The target is an AraC family ligand binding domain-containing protein from Paraburkholderia tropica.

Target sequence: PTRREPVMAHLRLPPADGIIEWHRHTWGQIACPRVGSIRVSAPGMMWIVPLWRAVWIPPGIDHQVVMLGHVEFHALYIEPGASPLPSDACSVIEVSDLMRVLTGSLAASTQASPRHRQLAMQLLLEEIRG

Starting nanobody, numbered sequentially along the chain: QVQLQESGGGLVQPGGSLRLSCAASGSDFSDSLMGWYRQDPGKGRELVALIFNEFTIYYAGSVKGRFTISRDNAKNTVYLEMSSLKPEDTAVYYCNAHELSDDDRVERFWGQGTQVTVSS

Co-folded model of the target and the binder:
Amino acid sequence: PTRREPVMAHLRLPPADGIIEWHRHTWGQIACPRVGSIRVSAPGMMWIVPLWRAVWIPPGIDHQVVMLGHVEFHALYIEPGASPLPSDACSVIEVSDLMRVLTGSLAASTQASPRHRQLAMQLLLEEIRG
Amino acid sequence: QVQLQESGGGLVQPGGSLRLSCAASGSDFSDSLMGWYRQDPGKGRELVALIFNEFTIYYAGSVKGRFTISRDNAKNTVYLEMSSLKPEDTAVYYCNAHELSDDDRVERFWGQGTQVTVSS
Repeated sequence: PTRREPVMAHLRLPPADGIIEWHRHTWGQIACPRVGSIRVSAPGMMWIVPLWRAVWIPPGIDHQVVMLGHVEFHALYIEPGASPLPSDACSVIEVSDLMRVLTGSLAASTQASPRHRQLAMQLLLEEIRG
Repeated sequence: QVQLQESGGGLVQPGGSLRLSCAASGSDFSDSLMGWYRQDPGKGRELVALIFNEFTIYYAGSVKGRFTISRDNAKNTVYLEMSSLKPEDTAVYYCNAHELSDDDRVERFWGQGTQVTVSS
């Protein structure tokens, strides 16, 4: 993500019971299941994240994602300057219908104008902030 | 300044149909996210349908298969075609627009609402 494109969304279709090993990056992340549940771990903390919930992982926080059986999830990558939640700790958020629609739209690329994409990004950030 | 005007509400028997219209003025309409919400007395507004364009459309589960949202950018108008109406669809229906300002801030606009009543 960049200042011009502060939110990137990717649909992840990992192998059943797969593991995304411990790593970190300079952007923030929201892990948002659409099928199944994931386990997200950070130093000293762990969450089981079902449908209609997501976890916020601030920039620079080390984390691991474990698929609990068959899982599909969206990974939202967020520019640090646009962080919708505090950058000092992971937190759980509830996923609204609007948030799911906007996430899906951003992940599905190609069908929206650049201006539609920018609106979807900004509105998604506002929806997360609550 | 964006202004939204709903029309097409009314009284209809269960199983009937209505077409709601929302005319927008002062809007960069083709780049807006348009939607319909509804509200029962004493409750918050419930999202019914959203449309960016013909490929990016959302429906609430309770109306999927019965309602169709569409837009006509040449007329700056969004429509909600409602069929197989049920008493639980009774509500005030509000048109909504989300637009992006020149400085990339989201702006929200609402119409005044149009009453839909489904009753014998």

All structures and binding changes here are computed for each variant, not measured.

Trial 1 changes binder Asp104 to Asn, in CDR3. Interaction with the target is predicted to be essentially unaffected relative to the starting design, our baseline. The aspartate only grazes target Gln118 and Gln122, whereas the neutral amide rests against Gln118, and binder Thr56 gains a hydrogen bond to target Thr110. New contacts need not add up to an advantage, and the mutation is not kept.

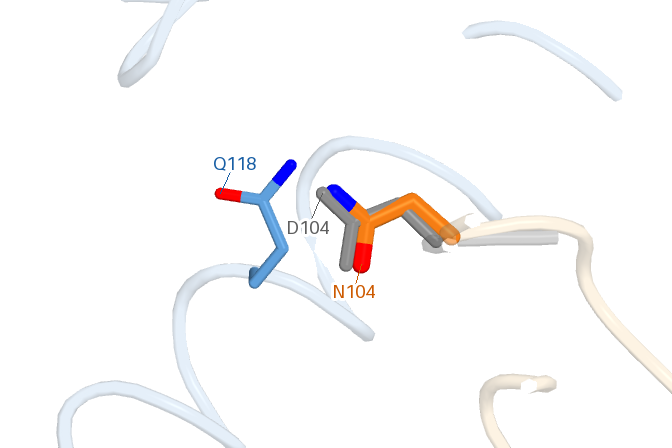
Binder Asp104 to Asn beside target Gln118, with the old side chain gray, the new one orange and the target blue. Dashes in these pictures mark polar contacts in a single prediction; the description keeps to bonds found in a majority of the models.

Trial 2 changes Leu33 to Asn in the binder's CDR1, and the predicted outcome against the baseline is a loss. Leucine lightly touches target Leu102, Leu119 and Leu123. Asparagine no longer reaches Leu102, and the backbone hydrogen bond from binder Ser30 to target His116 disappears. A polar amide probably suits this hydrophobic patch poorly, so Leu33 stays.

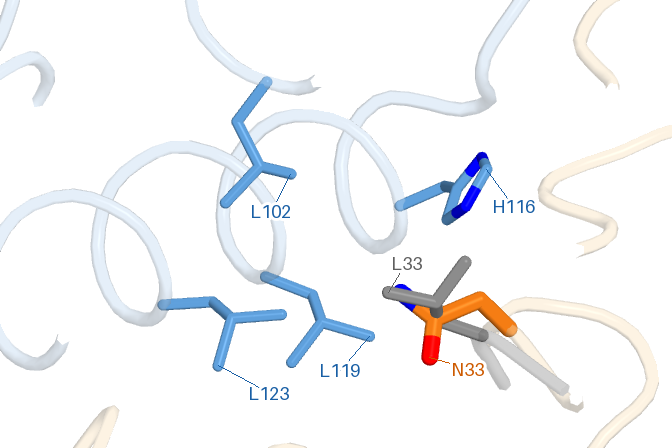
Binder Leu33 to Asn, with target Leu102, His116, Leu119 and Leu123.

In trial 3, under binder Phe55 to Glu in CDR2, predicted affinity holds steady. The ring lies against target Gln111, while glutamate finds no lasting partner. Elsewhere, binder Leu47 and Leu50 meet target Asp97 and Val101, and binder Thr56 hydrogen-bonds to the backbone of target Thr110. These gains may offset the lost ring, and the baseline is unchanged.

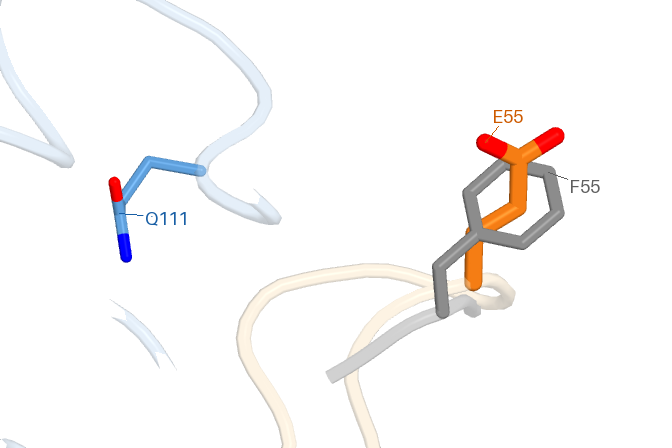
Binder Phe55 to Glu, with target Gln111.

Trial 4 takes binder Phe55 to Ile: a probable wash in predicted binding. Isoleucine is hydrophobic, yet it too loses target Gln111, while binder Leu47 again picks up target Asp97. Phenylalanine stays, although its contact appears dispensable.

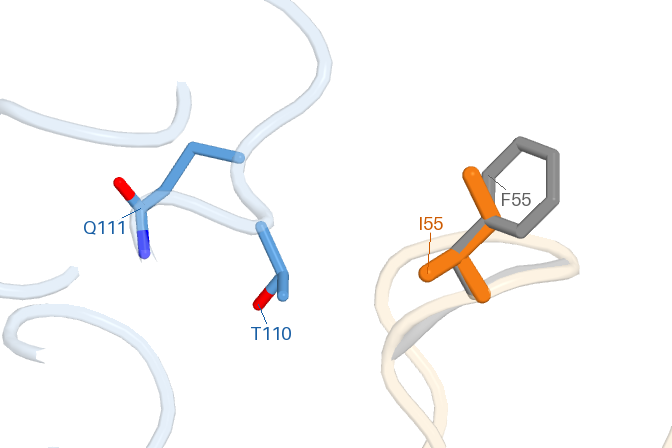
Binder Phe55 to Ile, with target Thr110 and Gln111.

Trial 5 combines Asp28 to Glu, Ser30 to Asn and Ser32 to Thr in the binder's CDR1 with Glu99 to Ser in CDR3. The modelled binder is neither tighter nor looser than the baseline. Position 30 keeps its hydrogen bond to target His116, which uses the binder's backbone and so can survive a side-chain swap. Position 28 still has no stable contact, positions 32 and 99 still skim target Leu119, and binder Val106 loses its packing on that leucine. None of the mutations is kept.

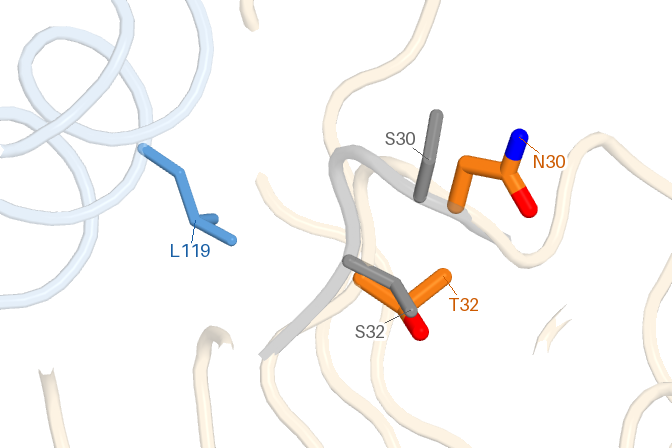
Binder Ser30 to Asn and Ser32 to Thr, with target Leu119.

Given binder Phe55 to Met, the trial 6 variant is expected to roughly equal the baseline, which stands. Flexible methionine preserves the packing against target Gln111. Since keeping and losing this contact give similar results, position 55 seems to contribute little.

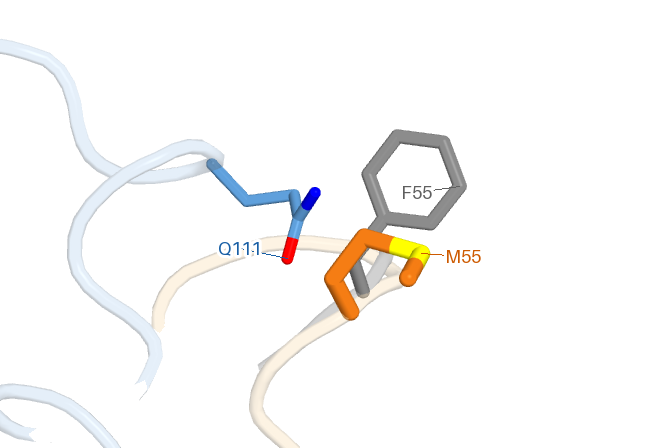
Binder Phe55 to Met, with target Gln111.

Trial 7 changes binder Asn53 to Asp, in CDR2, leaving the predicted interaction about the same. Asparagine hydrogen-bonds to the backbone of target Gln111. Aspartate, whose charged side chain cannot donate such a bond, lies against target His116 instead. Binder Phe52 also gains contact with target Leu119 as binder His98 loses it. The exchange looks even and is not adopted.

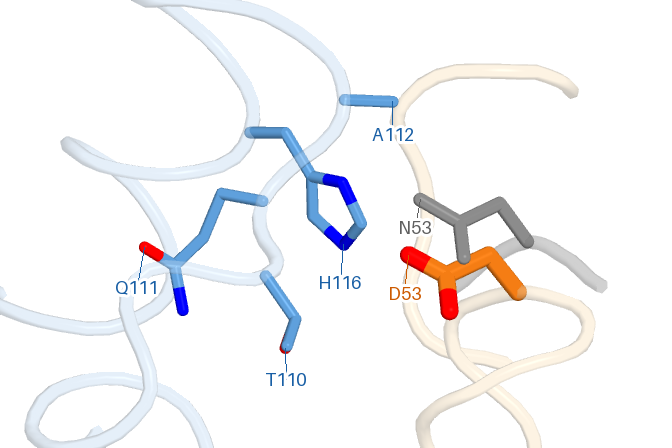
Binder Asn53 to Asp, with target Thr110, Gln111, Ala112 and His116.

For trial 8, His98 to Tyr in the binder's CDR3, the computed binding outcome is a gain. Histidine sits against target Leu119 and Leu123, and tyrosine keeps both while reaching target Leu98. Binder Leu47 gains target Asp97, while binder Phe52 loses target Leu102. Tyrosine may suit these leucines better than the more polar imidazole does. This variant becomes the baseline.

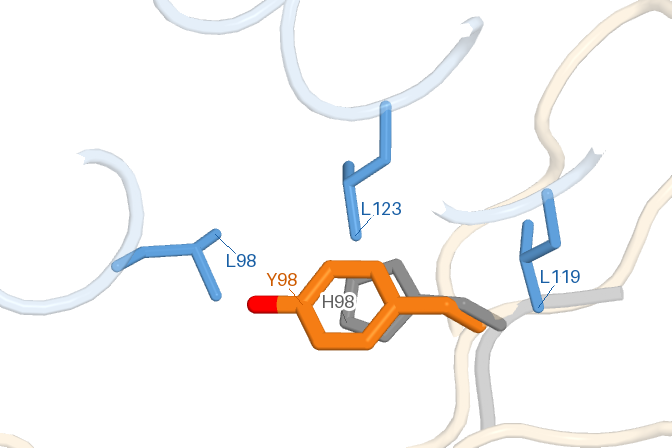
Binder His98 to Tyr, with target Leu98, Leu119 and Leu123.

Trial 9 makes binder Leu33 to Val in CDR1, Leu50 to Tyr in CDR2, and Leu100 to Asp and Asp102 to His in CDR3. Predicted affinity goes down sharply. In the baseline, binder Leu100 lies against target Arg115, Gln118, Leu119 and Gln122, with a backbone hydrogen bond to Arg115. Binder Leu50 meets target Val101, and the other two positions make only glancing contacts. The variant cannot be placed reliably on the target, so its contacts are unknown. Putting a charge at a well-packed position is a plausible cause, but no mutation is isolated, and all are dropped.

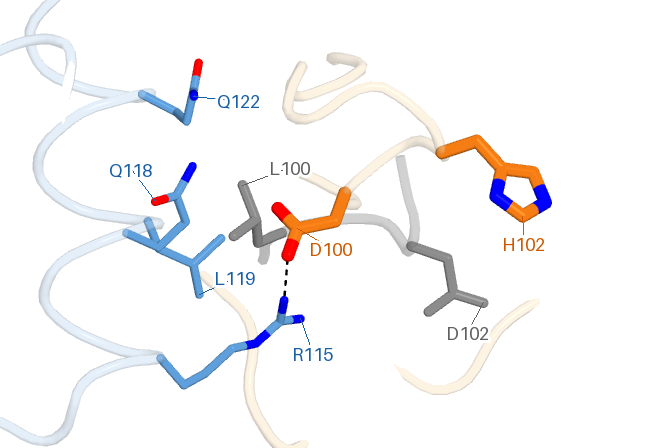
Binder Leu100 to Asp and Asp102 to His, with target Arg115, Gln118, Leu119 and Gln122.

Trial 10 repeats binder Asp104 to Asn, now alongside Tyr98: a probable wash, by prediction. In this baseline the aspartate forms a salt bridge with target Arg115, whereas asparagine merely brushes target Gln118 and Gln122. The bridge seems to be worth little, as is common when water competes for the charges. The baseline stays.

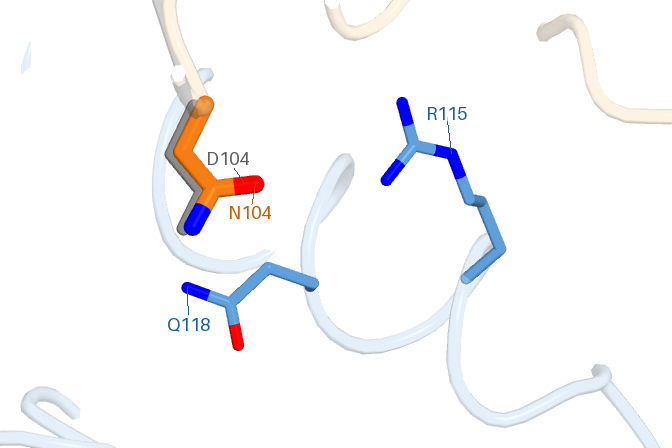
Binder Asp104 to Asn, with target Arg115 and Gln118.

In trial 11, Ser32 to Ala in CDR1 is predicted to make the binder neither tighter nor looser. Both residues just touch target Leu119, which suggests that the hydroxyl does little for binding. Serine is retained.

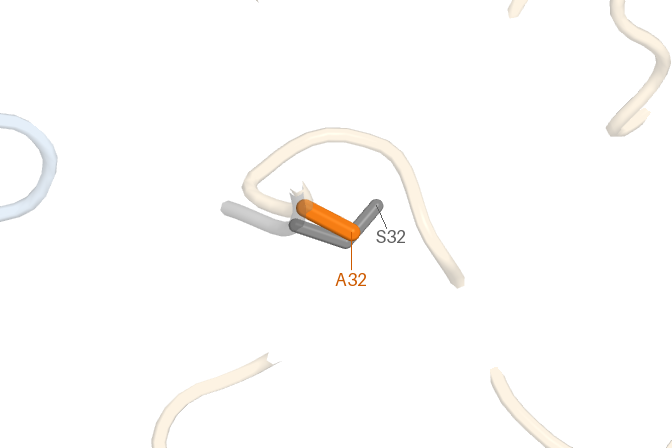
Binder Ser32 to Ala, with no target residue close enough to draw.

Trial 12 brings together binder Asp31 to Asn in CDR1, Asn53 to Asp and Glu54 to Asp in CDR2, and Asp104 to Asn in CDR3. The variant is expected to surpass the baseline in binding. Where Asn53 only grazed target His116, Asp53 hydrogen-bonds to target Ser113 and the His116 backbone, and packs against Arg115 and His116. Where Glu54 had no stable partner, the shorter Asp54 nestles against target Ser113 and His116, hydrogen-bonding to the serine's backbone and to the histidine. Binder Thr56 also meets that histidine.

Binder position 31 stays against target Arg115, while position 104 trades its salt bridge for contact with target Gln122. Binder Leu100 and Ser101 lose their backbone hydrogen bonds to Arg115, and Leu100 no longer packs there. The new CDR2 network plausibly outweighs these losses. However, the mutations at 53 and 104 were each neutral alone, and those at 31 and 54 are not isolated, so credit belongs to the set. All four enter the baseline.

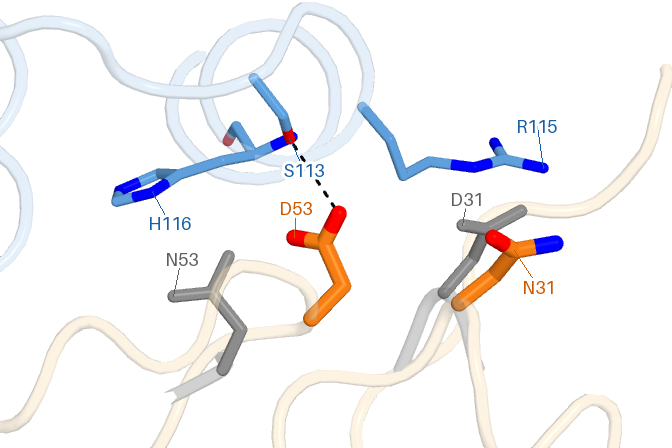
Binder Asn53 to Asp and Asp31 to Asn, with target Ser113, Arg115 and His116, and the old binder laid onto the new pose.

Trial 13 combines binder Asp28 to Glu and Leu33 to Asp in CDR1 with Tyr98 to Arg and Leu100 to Phe in CDR3. Interaction is predicted to be strongly disfavoured, and no trustworthy bound arrangement emerges. In the baseline, binder Asp28 skims target Arg115, while binder Leu33, Tyr98 and Leu100 all border target Leu119. New charges beside the target's leucines could be costly, as could a bulkier ring at 100, but these effects cannot be separated. The set is discarded.

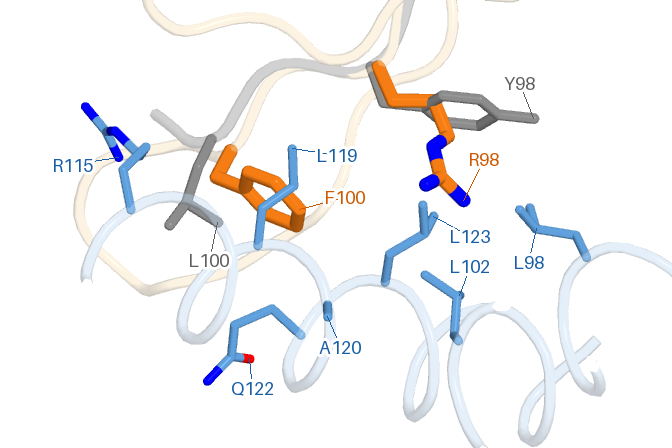
Binder Leu100 to Phe and Tyr98 to Arg, laid onto the earlier design's pose, with target Leu98, Leu102, Arg115, Leu119, Ala120, Gln122 and Leu123.

For trial 14, binder Glu99 to Arg in CDR3, the predicted outcome is a wash. Either side chain only brushes target Leu119, which may be why reversing the charge is tolerated. Binder Asp53 and Asn104 lose packing against target His116 and Gln122, respectively, without evident cost. Glutamate stays.

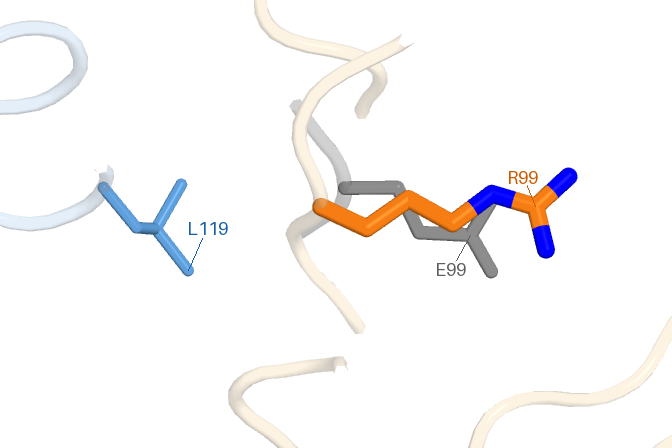
Binder Glu99 to Arg, with target Leu119.

Trial 15 makes binder Asn31 to Met in CDR1, with Leu100 to Asp, Asn104 to Ser and Arg108 to Lys in CDR3. Modelled affinity goes down. Leucine's packing against target Gln118, Leu119 and Gln122 gives way to faint contacts, positions 31 and 104 loosen too, and binder Asp53 loses packing with target His116. Lys108 forms a salt bridge with target Glu126, where arginine paired with Glu127, and binder Val106 gains a backbone hydrogen bond to Glu126. Both sets containing Asp100 fare worse, which suggests, without proving, a preference for a nonpolar residue there. The baseline stands.

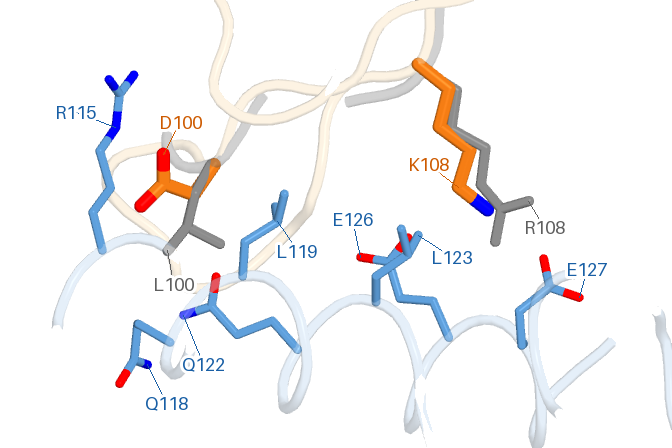
Binder Leu100 to Asp and Arg108 to Lys, with target Arg115, Gln118, Leu119, Gln122, Leu123, Glu126 and Glu127.

Given binder Asp102 to Ser in CDR3, the trial 16 variant is expected to match the baseline. Neither residue holds a lasting contact with the target, so there is apparently little to gain or lose. Aspartate remains.

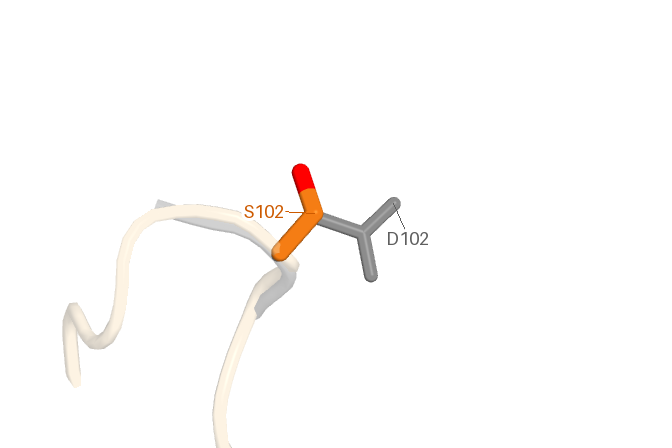
Binder Asp102 to Ser, with no target residue close enough to draw.

In trial 17, Tyr98 to Thr in CDR3 leaves the binder, as modelled, neither tighter nor looser. Threonine keeps target Leu123 but gives up target Leu98 and Leu119. Binder Leu47 now meets target Leu98, and binder Tyr58 packs against and hydrogen-bonds to target Ser105. Meanwhile, binder Leu50 and Asp53 lose packing with target Val101 and His116, and binder Arg108 loses its salt bridge. Redistributed contacts may compensate for the smaller side chain, so a ring is not essential in this setting. Tyrosine is kept.

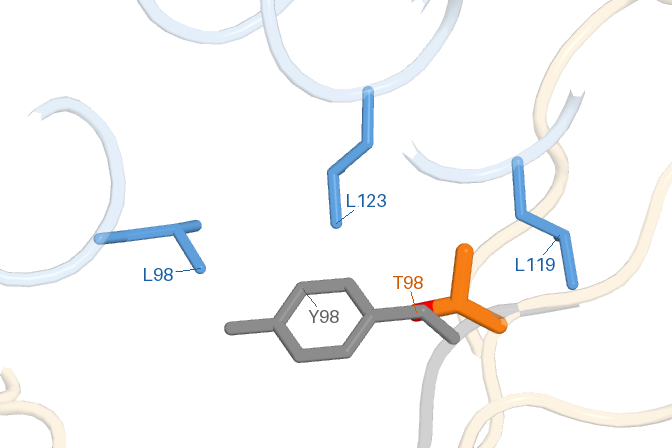
Binder Tyr98 to Thr, with target Leu98, Leu119 and Leu123.

The best design overall comes from trial 12 and is predicted to bind far better than the start, with a confidently modelled interface. It carries Asp31 to Asn, Asn53 to Asp, Glu54 to Asp, His98 to Tyr and Asp104 to Asn.

Final sequence: QVQLQESGGGLVQPGGSLRLSCAASGSDFSNSLMGWYRQDPGKGRELVALIFDDFTIYYAGSVKGRFTISRDNAKNTVYLEMSSLKPEDTAVYYCNAYELSDDNRVERFWGQGTQVTVSS

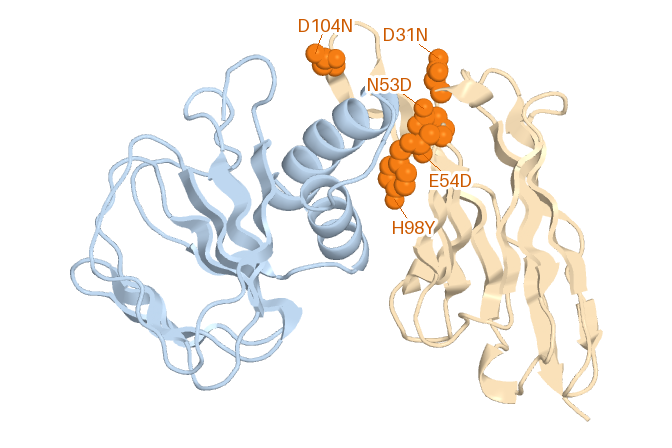
The whole final complex, with the target pale blue, the binder pale orange and the side chains that differ from the start as orange spheres.

For this target, the predictions favour a binder that covers the helical leucines and makes hydrogen bonds beside them. Target Leu98, Leu102, Leu119 and Leu123 take uncharged, largely hydrophobic partners, here binder Phe52, Tyr98, Leu100 and Val106. At binder position 98, tyrosine improves on histidine, though threonine does about as well in the final background. Around target Ser113, Arg115 and His116, the favoured design places short hydrogen-bond acceptors, binder Asp53 and Asp54. Binder Leu47, Leu50 and Tyr58 extend the interface over target Asp97 and Val101, and binder Arg108 offers a positive charge to target Glu127, although none of these is tested alone.

Binder positions 32, 55, 99, 102 and 104 tolerate the single mutations tried. The predictions argue against a polar residue at binder position 33 and, less certainly because the evidence comes from combined mutations, against charges at 98 or 100.